Antibody Fv design against coiled-coil domain-containing protein 94

The site poses a mixed chemical problem: its strands and loops set greasy side chains among acids, amides and exposed backbone, so a binder must cover the former without stranding the latter. The target is coiled-coil domain-containing protein 94 from Mesangiospermae, possibly a single domain of it. All structures and effects of sequence changes here are inferred by computation, not measured.

Target: MVRIMLPMSIRCNTCENCMCRGTKFNARKQEIPGETYMGIQIFRFYFKCNRCAAELTMRSDPQTADYIVGPEATRLNAEDEAAHEMIQPLQNLAL

Starting Fv: VH: QVQLVQSGAEVRKPGASVTVSCKTSGYTFTRFLVVWVRQAPGQGLEWMGVIHPLNGKTYFAQKFKGRVTLTRDTSTSTVFMELSSLRSDDTAIYYCARPRNDSYPGDPDALQDFWGQGTLVTVSS VL: DIVMTQSPLSLPVTPGEAASISCRSSQSLLQSNGKNLLDWYLQKPGQSPQLLIYLASNRATGVPHRFSGSGSGTEFTLKISRVEAEDVGVYYCMQGSEPPTFGQGTKVEIK

Numbering is sequential along each chain. Binder residues are marked VH or VL; unmarked residues are the target's.

1. Logged VH R31Y/VL E98N. VH Arg31 grazes Gln63 and Thr64, while VL Glu98 skims Thr36 and Gly39. Predicted affinity against the starting design: worsened. The variant cannot be placed reliably, and such faint original contacts do not explain why.

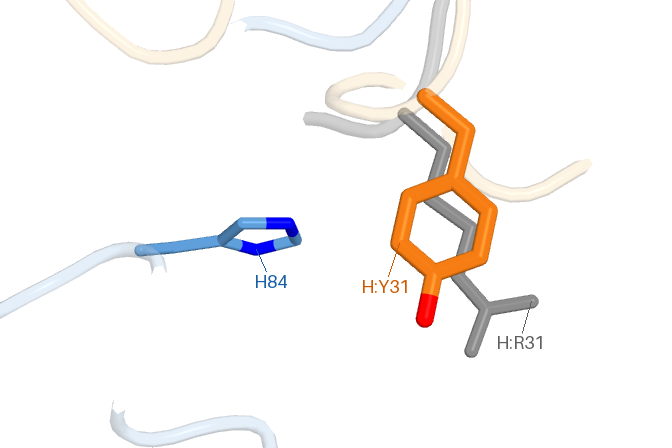
VH R31Y near His84, with the old side chain gray, the new one orange and target residues blue. Each close-up shows one of several predicted models, with close polar atoms joined by dashes; some don't hold up in repeat predictions, and the text doesn't count them.

2. VH D102F/Y104F replaces an aspartate that hydrogen-bonds to Gln63 and a tyrosine lying against Thr64. Predicted affinity decreases, and the binding geometry becomes uncertain. Both swaps strip polar groups from CDR-H3, probably a poor match for this polar loop.

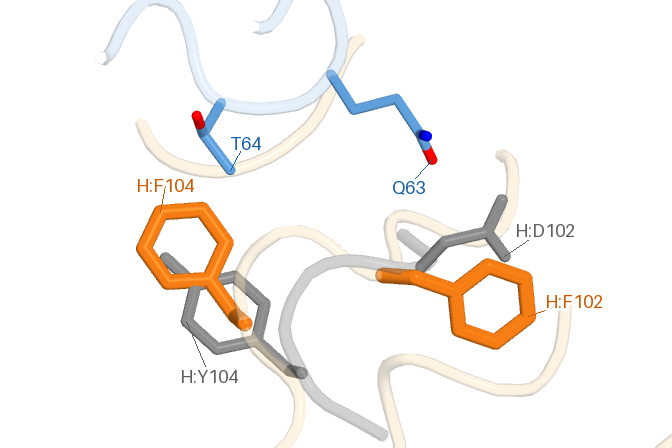
VH D102F/Y104F laid onto the earlier pose, with Gln63 and Thr64.

3. In VH H52F/VL Q31R, the outgoing histidine bonds to the Gln63 backbone and touches Thr64 and Ala65; the glutamine meets Glu35 and bonds to the Thr36 backbone. The mutant is expected to bind less avidly than the best design so far. No dependable arrangement emerges. Phenylalanine cannot make histidine's hydrogen bond and arginine may overreach, so either could be responsible.

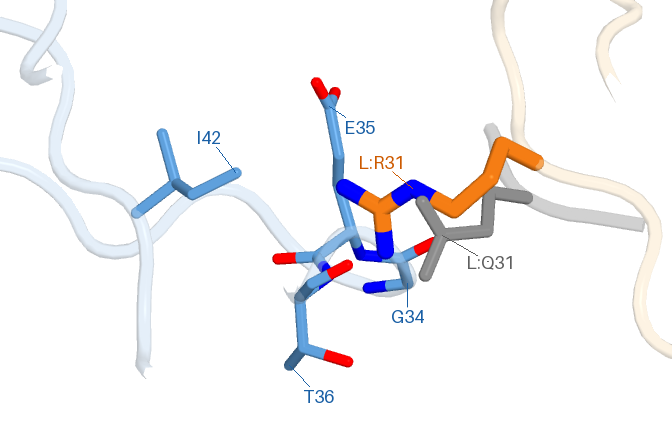
VL Q31R laid onto the earlier pose, with Gly34, Glu35 and Thr36.

4. Logged VH N55L/D102T. VH Asn55 only brushes Ala65, whereas VH Asp102 bonds to Gln63. Predicted affinity: worsened. The complex is poorly defined, perhaps because threonine lacks aspartate's reach and charge.

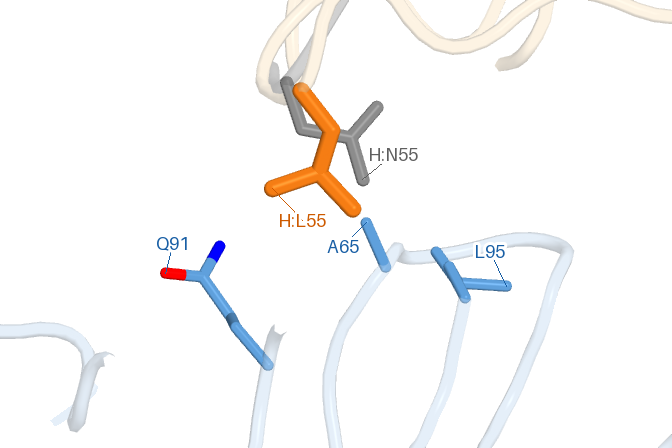
VH N55L laid onto the earlier pose, with Ala65, Gln91 and Leu95.

5. VH P99L/VL S32N replaces a proline resting on Met38 and a serine loosely skirting Ile32 through Glu35. Predicted affinity increases, and both swaps are kept. VH Leu99 covers Met38, while VH Val35, Trp47 and Val50 lose their hold on it. VL Asn32 bonds to the backbones of Pro33 and Gly34, and VL Gln31 gains a bond to Thr36. Better pairing with this loop plausibly helps, though neither swap is tested alone.

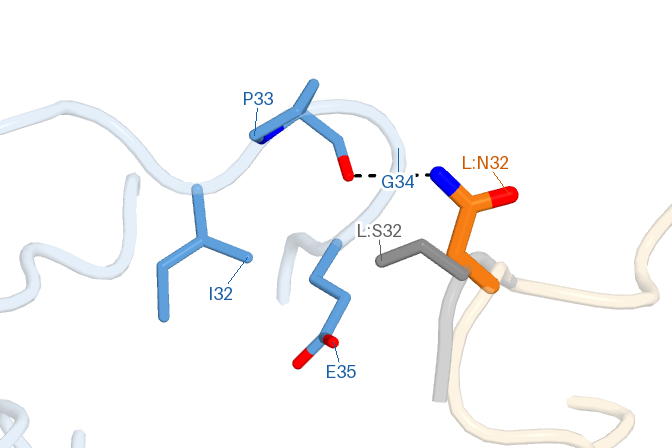
VL S32N beside Ile32, Pro33, Gly34 and Glu35.

6. VH L33R changes a CDR-H1 leucine that sits against Tyr37. The mutant is expected to bind far less avidly than the best design so far. It finds no settled position, suggesting that a long, charged side chain does not suit this hydrophobic contact.

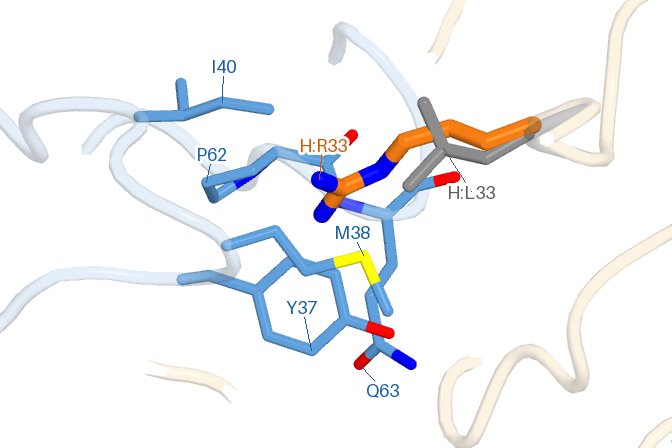
VH L33R laid onto the earlier pose, with Tyr37, Met38 and Gln63.

7. Logged VH F32A/VL P100A. The phenylalanine grazes Gln63 and the proline presses on Met38. Predicted affinity: worsened. Both alanines make only faint contact, and VH Asn101 loses its bond to the Gln63 backbone. Thinner cover for Met38 may contribute, although VH Trp47 regains contact there.

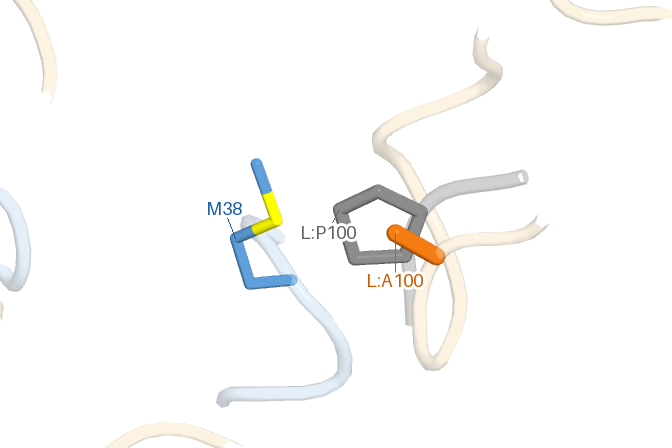
VL P100A beside Met38.

8. VH L54G removes a CDR-H2 side chain touching Ala65 and His84. Predicted affinity decreases sharply, with no trustworthy placement of the variant. Glycine offers no nonpolar cover and may also loosen the loop.

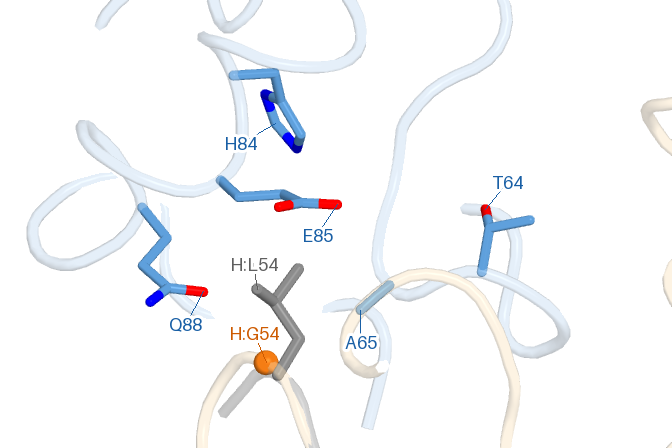
VH L54G near Thr64, Ala65 and His84.

9. VH R100S/VL E98H alters an arginine whose backbone bonds to Gln63 and a glutamate skimming Thr36, Met38 and Gly39. The mutant is expected to bind less avidly than the best design so far. VH Ser100 keeps the bond and VL His98 pairs backbones with Gly39, while VH Asp102 fits less closely against Gln63. These contacts do not clearly explain the decline.

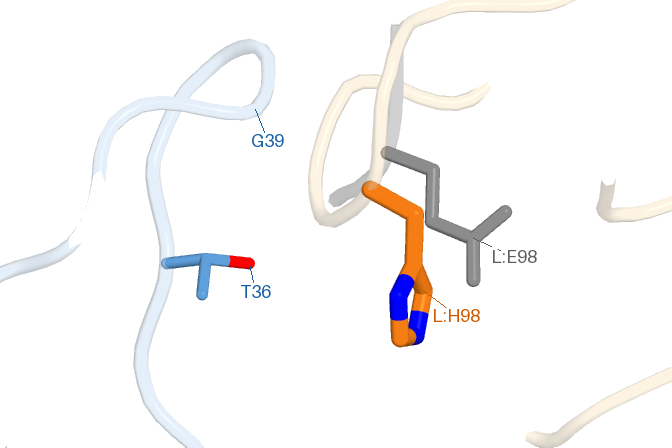
VL E98H beside Thr36 and Gly39.

10. Logged VH S103R/VL G96V. The serine bonds to Asp61, and the glycine pairs backbones with Met38. Predicted affinity: worsened. VL Val96 preserves that pairing. VH Arg103 forms salt bridges with Asp61 and Asp66 and touches Thr64 and Ile68, but approaches Arg75, while VH Asn101 loses Gln63. Charge repulsion and a disturbed CDR-H3 may outweigh the salt bridges.

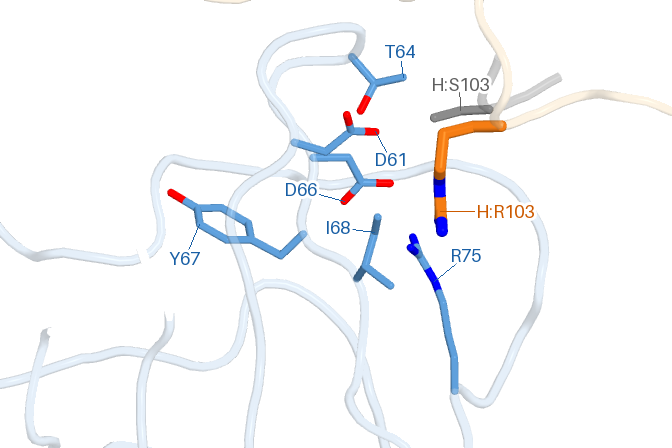
VH S103R among Asp61, Asp66, Ile68 and Arg75.

11. VH L33T/VL E98Q replaces the leucine against Tyr37 and the glutamate loosely adjoining Gly39. Predicted affinity decreases steeply, and the geometry is unresolved. As in step 6, a more polar residue at VH 33 may forfeit hydrophobic contact, though the VL swap could share the blame.

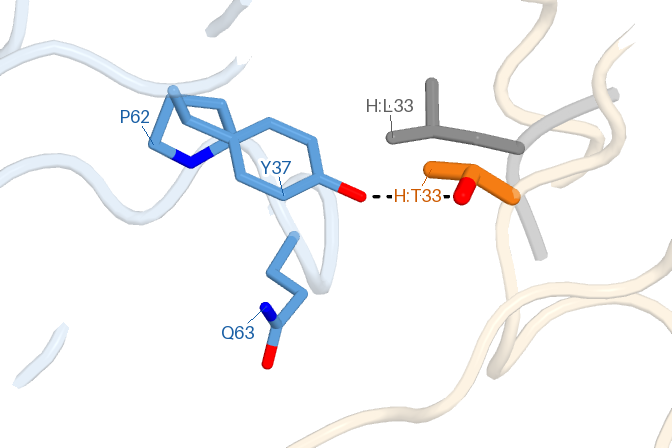
VH L33T near Tyr37, Pro62 and Gln63.

12. In VH V50F/N101Y, the outgoing valine just reaches Ile40, and the asparagine touches Gln63 and bonds to its backbone. The mutant is expected to bind more avidly than the best design so far, and takes its place. VH Phe50 spans Met38 and Ile40, VH Tyr101 lies over Gln63 and Thr64, and VH Phe32 and Trp47 pick up Thr64 and Met38 respectively. Broader aromatic cover probably offsets the lost bonds from VH 52 and 101 to the Gln63 backbone, and VH Leu54's departure from Ala65. Credit belongs to the pair.

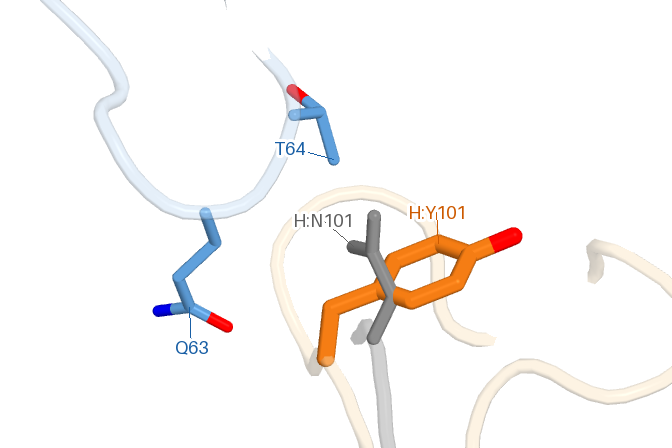
VH N101Y beside Gln63 and Thr64.

13. Logged VH F32H/VL G96L. The phenylalanine now rests on Thr64, and the glycine pairs backbones with Met38. Predicted affinity: greatly worsened. No convincing complex results. Leucine may crowd CDR-L3 where valine still allowed pairing, but the histidine's share is unknown.

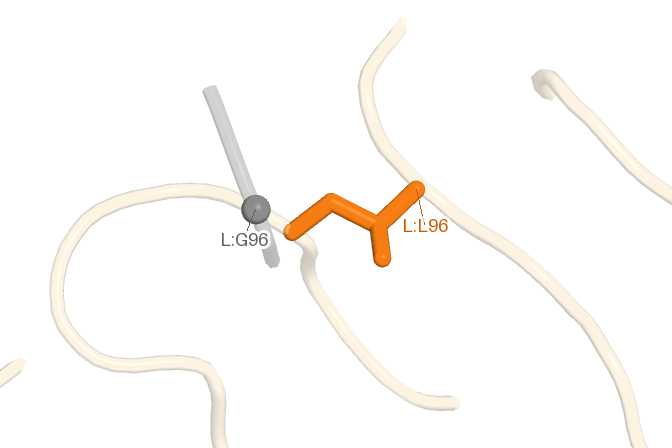
VL G96L, with no target residue close enough to draw.

14. VL P99W replaces a CDR-L3 proline at the fringe of Met38 and Gly39. Predicted affinity increases, and the swap is carried forward. Tryptophan makes equally little contact, but VL Glu98 now pairs backbones with Gly39. The benefit may be indirect, through loop shape; that bond also appears in step 9, so it is no guarantee alone.

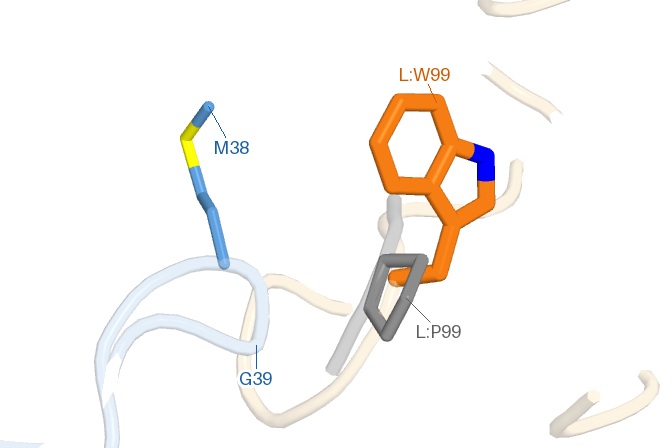
VL P99W near Met38 and Gly39.

15. VH F32T changes the ring resting on Thr64. The mutant is expected to bind about as well as the best design so far, which stays unchanged. VH Thr32 bonds to the Gln63 backbone, VH His52 bonds to the Gln63 and Thr64 backbones, and VH Leu33 regains Tyr37, while VH Arg31 loses its backbone bond with Ala65. Gains and losses apparently balance, so a ring seems dispensable here.

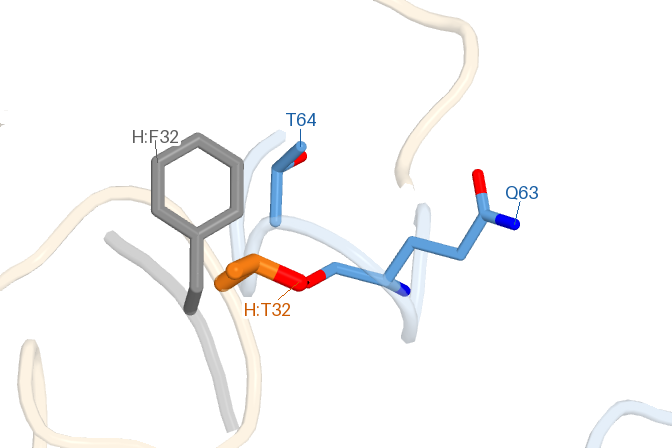
VH F32T beside Gln63 and Thr64.

16. Logged VH P53V/D102A. The proline has no steady target contact; the aspartate bonds to Gln63 through backbone and side chain. Predicted affinity: greatly worsened. VH Val53 stays clear of the target, VH Ala102 merely brushes Gln63, and VH Ser103 loses Asp61, despite new contacts from VH His52 to Pro62. Loss of the polar CDR-H3 anchor is a likely cause, though removing proline may also reshape CDR-H2.

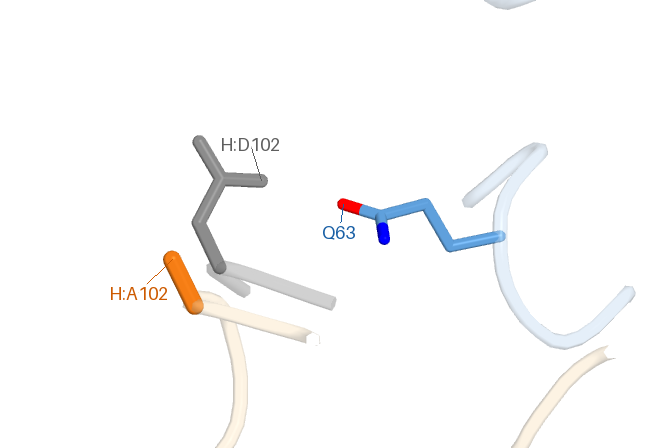
VH D102A beside Gln63.

The best design overall comes from step 14 and carries VH V50F/P99L/N101Y and VL S32N/P99W. It is predicted to bind far better than the start, with moderate confidence in the modelled interface.

Final Fv: VH: QVQLVQSGAEVRKPGASVTVSCKTSGYTFTRFLVVWVRQAPGQGLEWMGFIHPLNGKTYFAQKFKGRVTLTRDTSTSTVFMELSSLRSDDTAIYYCARLRYDSYPGDPDALQDFWGQGTLVTVSS VL: DIVMTQSPLSLPVTPGEAASISCRSSQSLLQNNGKNLLDWYLQKPGQSPQLLIYLASNRATGVPHRFSGSGSGTEFTLKISRVEAEDVGVYYCMQGSEWPTFGQGTKVEIK

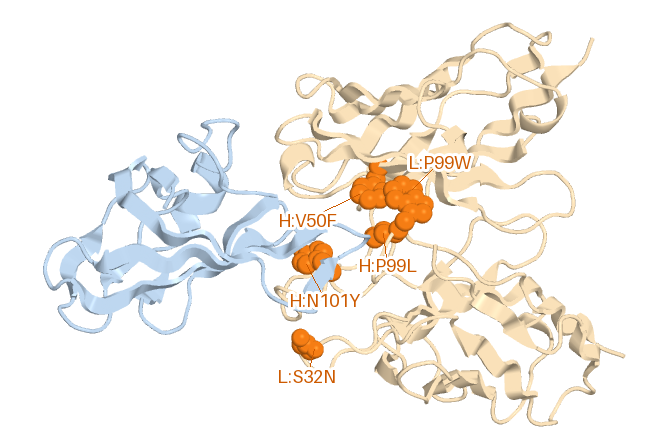
The final complex, with the target pale blue, the binder pale orange and the changed side chains as orange spheres.

The predictions favor hydrophobic cover for Met38 and Ile40, supplied by VH Trp47, Phe50, Tyr59 and Leu99 and VL Pro100. Along Pro33 through Gly39 they favor hydrogen bonding, from amides at VL 31 and 32 and from the CDR-L3 backbone, with glycine at VL 96 and tryptophan over proline at VL 99.

From Asp61 to Asp66, they favor aromatic surface combined with polar partners: tyrosines at VH 101 and 104 against Thr64, VH Ser103 facing Asp61, and VH Asp102 bonded to Gln63. Every variant lacking that aspartate is predicted to bind worse, although each carries another swap too.

The clearest changes to avoid are arginine for VH Leu33 and glycine for VH Leu54, the residue that meets His84. Paired swaps give weaker warnings against bulk at VL 96 and against positive charge reaching toward Arg75, even where it gains salt bridges.